# Designing an antibody against a DUF4176 protein

The target, a DUF4176 domain-containing protein from Lactobacillales: MSENNYILPIGSVVRLKKGDVLLMIVGRAQLFNQNGKIGYFDYSATLYPQGIDGSQEFVFFNIEDIDEVIFEGYRNSQEIDFADNYEKNIETITYPKLVVED

The starting antibody Fv, heavy and light variable domains: VH: QVQLQQPGAELVKPGASVKLSCKASGYNFQGSVINWVKQRPGQGLEWIGNIQVQLLLANYNEKFKRKATLTVDTSSSTAYMQLSSLTSDDSAVYYCVRFNTYIDGRAYWGQGTLVTVSA VL: DIVMTQAAPSVSVTPGESVSISCRSSKSVLGYDGFNYLYWFLQRPGQSPQLLIYRASNRASGVPDRFSGSGSGTAFTLRISRVEAEDVGVYYCLQTRSLPFTFGAGTKLELK

Numbering runs sequentially along each chain. The heavy chain sits over target residues G54 to F60, reaching target F32 to N35 as well, while the light chain meets target D20, V21, Q50 and S55. However plausible, all structures and binding effects here are computed, never measured.

## Round 1: heavy-chain Y27W and light-chain D33E

Q: In what direction, if any, would these mutations move predicted binding?

A: Sharply downward. Originally, the heavy-chain Y27 backbone hydrogen-bonds to target Q34, and light-chain D33 to target Q50. Both replacements are larger and may not fit, but the variant cannot be placed reliably, leaving the cause open. We keep the starting design.

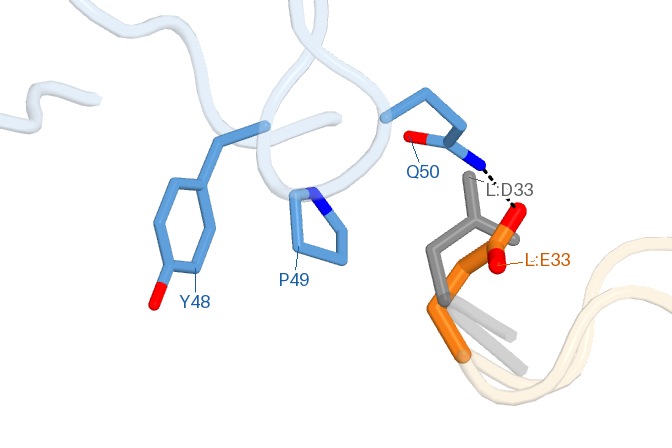
Light-chain D33E near target Y48, P49 and Q50, with the old side chain gray, the new one orange and target residues blue. Dashes in these pictures mark polar contacts in a single prediction; some don't hold up in repeat predictions, and the text doesn't count them.

## Round 2: heavy-chain V33I and light-chain D33N

Q: Will this pair let the binder engage the target more strongly?

A: No, far less strongly, by prediction. Heavy-chain V33 rests against target Q56 and E57, its backbone hydrogen-bonding to E57. Isoleucine might crowd that spot, and asparagine removes the charge facing target Q50. No dependable structure emerges to test either idea, and both are dropped.

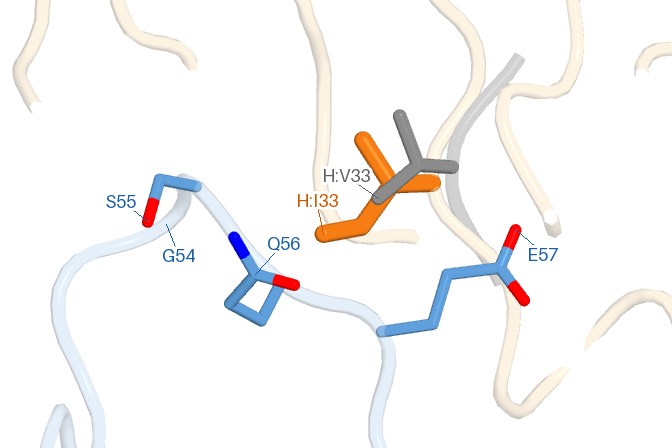
Heavy-chain V33I beside target G54, S55, Q56 and E57.

## Round 3: heavy-chain G31E

Q: True or false: this mutation would cost the binder some binding.

A: True, and the predicted loss is large. Heavy-chain G31 makes a backbone-to-backbone hydrogen bond with target F58. The variant's placement is uncertain, but so close an approach probably leaves little room for a charged side chain among the target's aromatic rings. Glycine stays.

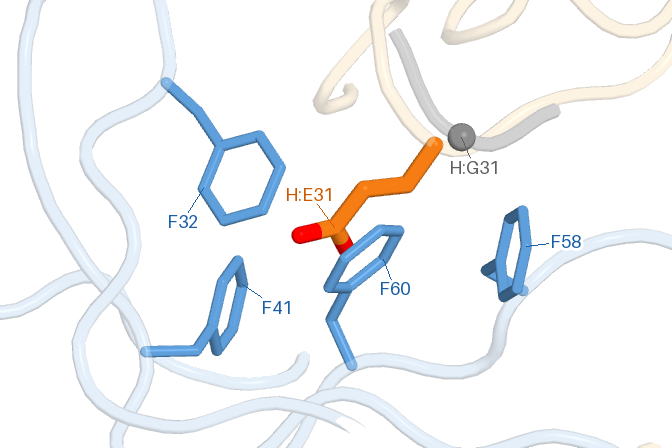
Heavy-chain G31E laid onto the earlier design's pose, with target F32, F41, F58 and F60.

## Round 4: heavy-chain N50D and L55W

Q: Which way, if at all, would these mutations shift computed binding?

A: Steeply downward. Heavy-chain N50 only grazes target S55, while heavy-chain L55 lies against target F58. Added negative charge near an acidic surface could hurt, as could tryptophan's bulk, but there is no trustworthy complex to inspect. Neither is kept.

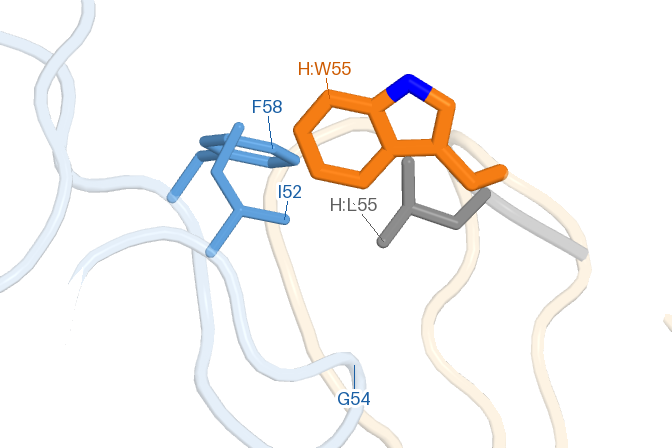
Heavy-chain L55W laid onto the earlier design's pose, with target I52, G54 and F58.

## Round 5: heavy-chain N100R

Q: Will this mutation give a stronger hold on the target?

A: Yes, the predicted hold is stronger. Asparagine hardly reaches target E57, whereas the long, positive arginine lies against it and forms a salt bridge. That pairing apparently outweighs the hydrogen bonds lost from heavy-chain Y27 and S77 to target Q34 and N35. This becomes the best design so far.

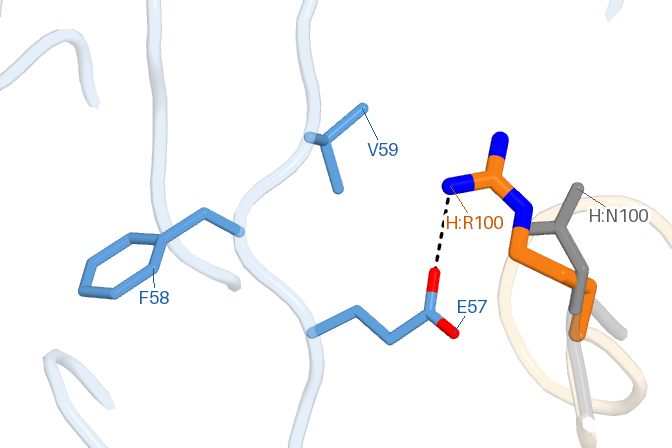
Heavy-chain N100R with target E57, F58 and V59.

## Round 6: heavy-chain R98H and light-chain R55L

Q: True or false: these mutations would weaken binding.

A: True; much of the predicted binding goes. Heavy-chain R98 forms a salt bridge with target E57, and light-chain R55 with target D20. Leucine is uncharged and histidine mostly so, making lost charge pairing a likely cause, though the variant finds no convincing placement. Both arginines remain.

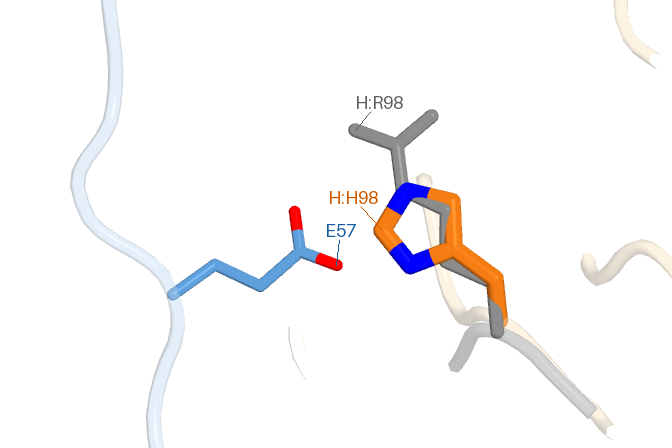
Heavy-chain R98H laid onto the earlier design's pose, with target E57.

## Round 7: heavy-chain R106W and light-chain R55F

Q: In what direction, if any, would this pair move modelled binding?

A: Far downward. Heavy-chain R106 just brushes target D102, and light-chain R55 pairs with target D20. Aromatic rings cannot supply the positive charge these acids presumably favor. The complex is too uncertain to apportion blame, and we discard both mutations.

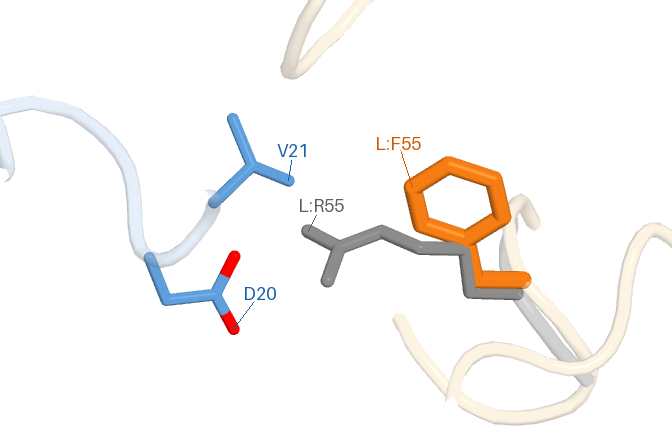
Light-chain R55F laid onto the earlier design's pose, with target D20 and V21.

## Round 8: heavy-chain Q54M and Y102L

Q: Will these mutations help the binder engage more strongly?

A: Yes, more strongly, as computed. Heavy-chain Q54 lies against target F58; methionine, flexible and nonpolar, also reaches target F32 and F60, a natural match for those rings. Heavy-chain L102 only skims target V21 and L47, where tyrosine packed, so its contacts explain no gain. The pair advances together as the best design so far.

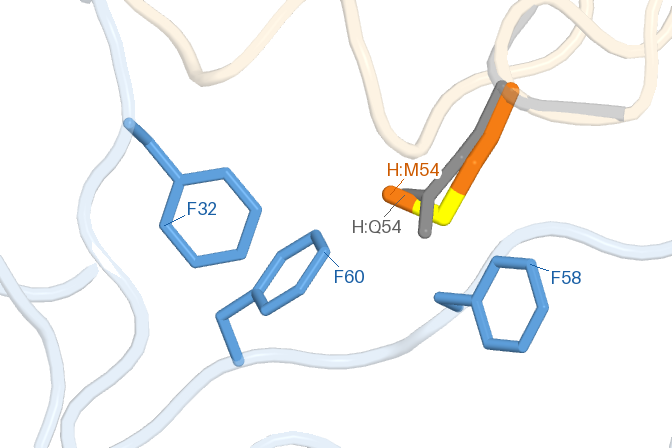
Heavy-chain Q54M with target F32, F58 and F60.

## Round 9: heavy-chain N28T and D104G

Q: True or false: this pair would sacrifice some binding.

A: False; it is predicted to gain binding. Heavy-chain T28 keeps the packing on target F32 and F60, and hydrogen-bonds to target Q34 through its side chain instead of its backbone. Heavy-chain D104 sat near the like charges of target E101 and D102; glycine presumably relieves that repulsion, and it bonds backbone to backbone with target K18.

Nearby, heavy-chain R100 leaves target E57 for E101, and heavy-chain L102 settles onto target V21 and L47. We cannot divide the credit, and both mutations join the best design so far.

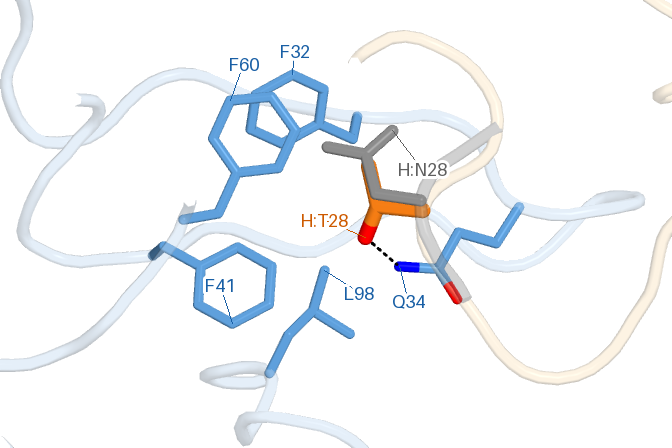
Heavy-chain N28T with target F32, Q34, F41, F60 and L98.

## Round 10: heavy-chain L55E

Q: Where, if anywhere, would this mutation take predicted binding?

A: Downward. Leucine packs against target F58, while glutamate makes only glancing contact with target I52 and F58. Heavy-chain Q52 also loses its hydrogen bond to the target Q56 backbone. A charged group seems a poor partner for this hydrophobic spot, so leucine stays.

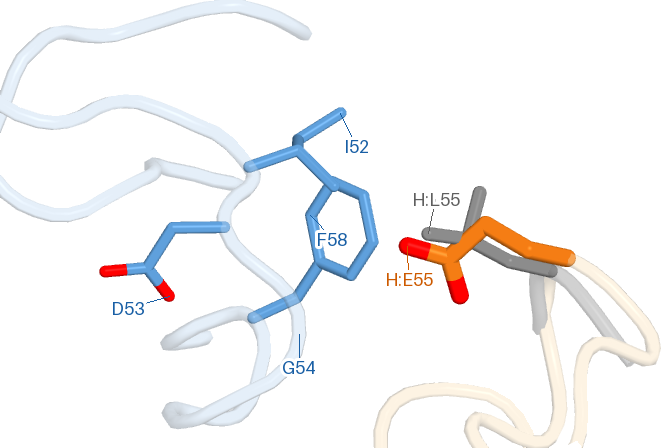
Heavy-chain L55E with target I52, D53, G54 and F58.

## Round 11: heavy-chain Y27H and light-chain Y32A

Q: Will this pair strengthen the binder's grip?

A: No, the predicted grip is about as strong. Heavy-chain Y27 rests on target E101; histidine keeps that contact, touches target L98 and hydrogen-bonds to target E101 and Q34. Light-chain A32 packs against target Q50, which tyrosine only grazed. But heavy-chain T28 loses its contacts with target F32 and Q34, perhaps cancelling the gains. Neither mutation is adopted.

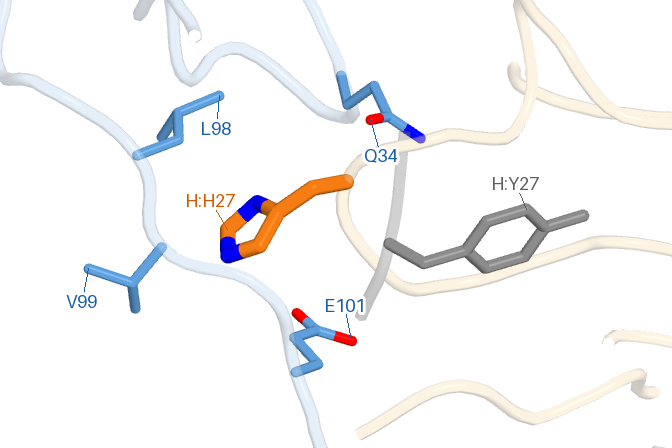
Heavy-chain Y27H with target Q34, L98, V99 and E101.

## Round 12: heavy-chain N59F and R100L

Q: True or false: these mutations would cost binding.

A: True, with a heavy predicted loss. Heavy-chain N59 hydrogen-bonds to the target G54 backbone, whereas phenylalanine merely leans on that residue. Heavy-chain L100 gives up arginine's salt bridge and hydrogen bond to target E101 and scarcely meets target E57. Nonpolar groups appear poor substitutes for these polar links, and both are dropped.

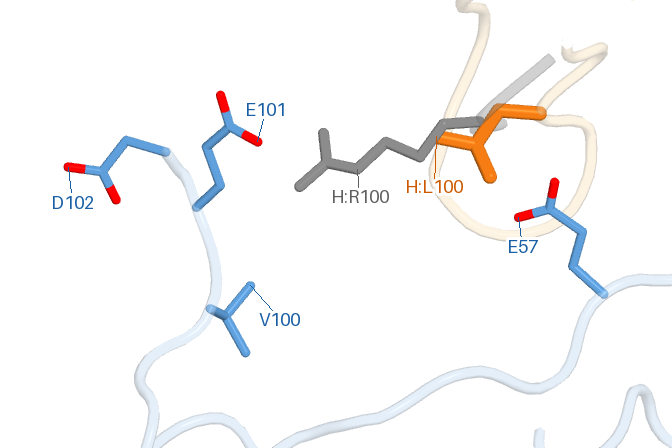
Heavy-chain R100L with target E57, V100, E101 and D102.

## Round 13: heavy-chain Y27H and M54Q

Q: In what direction, if any, would these mutations move predicted binding?

A: No direction; it roughly stays put. Heavy-chain H27 trades packing on target E101 for a backbone hydrogen bond to target Q34, and heavy-chain T28 again loses target F32 and Q34. Heavy-chain M54 by now packs only on target F58, as does glutamine. Methionine may therefore be dispensable, though histidine could mask a difference. The best design so far stands.

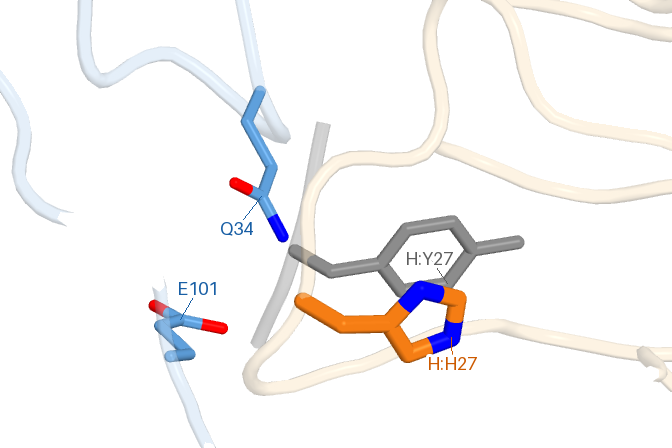
Heavy-chain Y27H with target Q34 and E101.

## Round 14: heavy-chain G104R and light-chain F35Y

Q: Will these mutations let the binder engage more strongly?

A: No, much less strongly, according to the prediction. Heavy-chain R104 keeps the backbone bond with target K18 and adds contacts there, but brings positive charge beside a lysine. Light-chain Y35 retains target V21 while losing phenylalanine's contact with target D20. Hydrogen bonds to target N35, G54 and E101 also vanish, suggesting a wider disturbance from either mutation or both. Neither is kept.

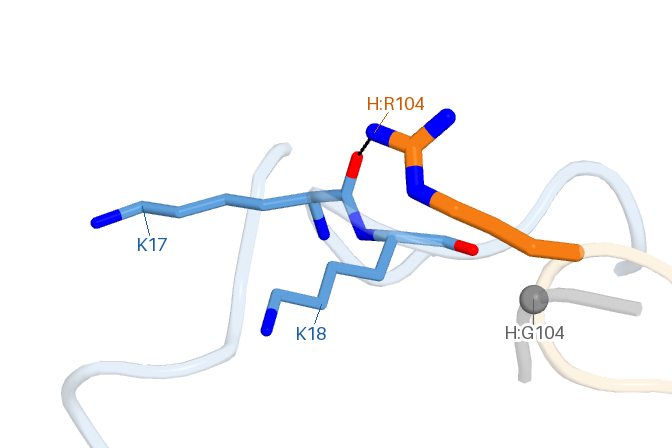
Heavy-chain G104R with target K17 and K18.

## Round 15: heavy-chain R100N and L102Y

Q: True or false: restoring these starting residues would reduce binding.

A: True; predicted binding falls a long way. Heavy-chain N100 loses arginine's bonds to target E101. Heavy-chain Y102 keeps target V59 but loses leucine's packing on target V21 and L47. Both losses may contribute, so arginine and leucine remain.

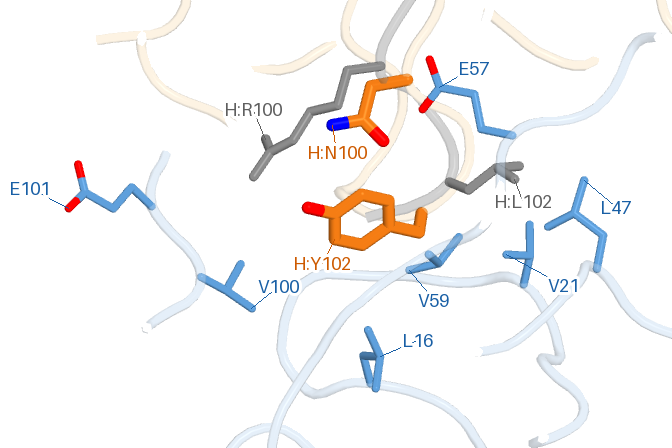
Heavy-chain L102Y and R100N with target L16, V21, L47, E57, V59, V100 and E101.

## What the target wants

The best design overall comes from round 9, carrying heavy-chain N28T, Q54M, N100R, Y102L and D104G. Its predicted binding far exceeds the starting design's, and its interface is modelled with confidence.

The final sequence: VH: QVQLQQPGAELVKPGASVKLSCKASGYTFQGSVINWVKQRPGQGLEWIGNIQVMLLLANYNEKFKRKATLTVDTSSSTAYMQLSSLTSDDSAVYYCVRFRTLIGGRAYWGQGTLVTVSA VL: DIVMTQAAPSVSVTPGESVSISCRSSKSVLGYDGFNYLYWFLQRPGQSPQLLIYRASNRASGVPDRFSGSGSGTAFTLRISRVEAEDVGVYYCLQTRSLPFTFGAGTKLELK

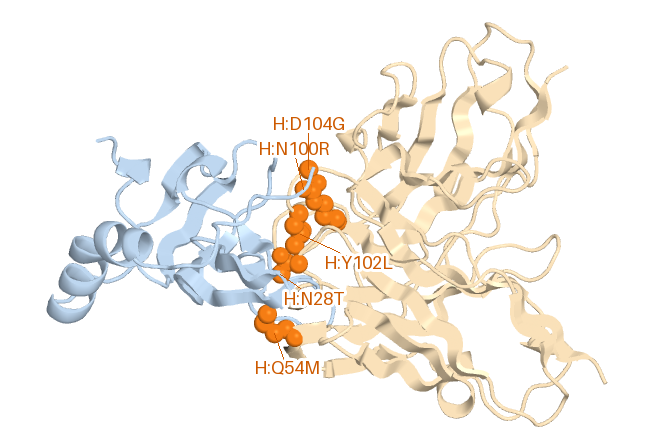
The final complex, with the target pale blue, the binder pale orange and side chains that differ from the start as orange spheres.

The predictions favor positive charge facing the target's acids: heavy-chain R98 and R100 at target E57 and E101, and light-chain R55 at target D20. Of these, only R100 is tested alone.

They favor moderately sized hydrophobic side chains on the nonpolar patches: heavy-chain L55 on target F58, and heavy-chain L102 and I103 around target V59. Heavy-chain 54 appears to accept methionine or glutamine, and heavy-chain 27 tyrosine or histidine.

They also favor glycine at heavy-chain 31 and 104, where the backbones meet, and small polar partners: heavy-chain T28 for target Q34, heavy-chain N59 for target G54, and light-chain D33 for target Q50.

The clearest thing to avoid is glutamate at heavy-chain 31 or 55, near the target's phenylalanines. On the weaker evidence of paired mutations, the predictions also disfavor removing interface arginines, adding tryptophan, or placing a charged side chain at heavy-chain 104.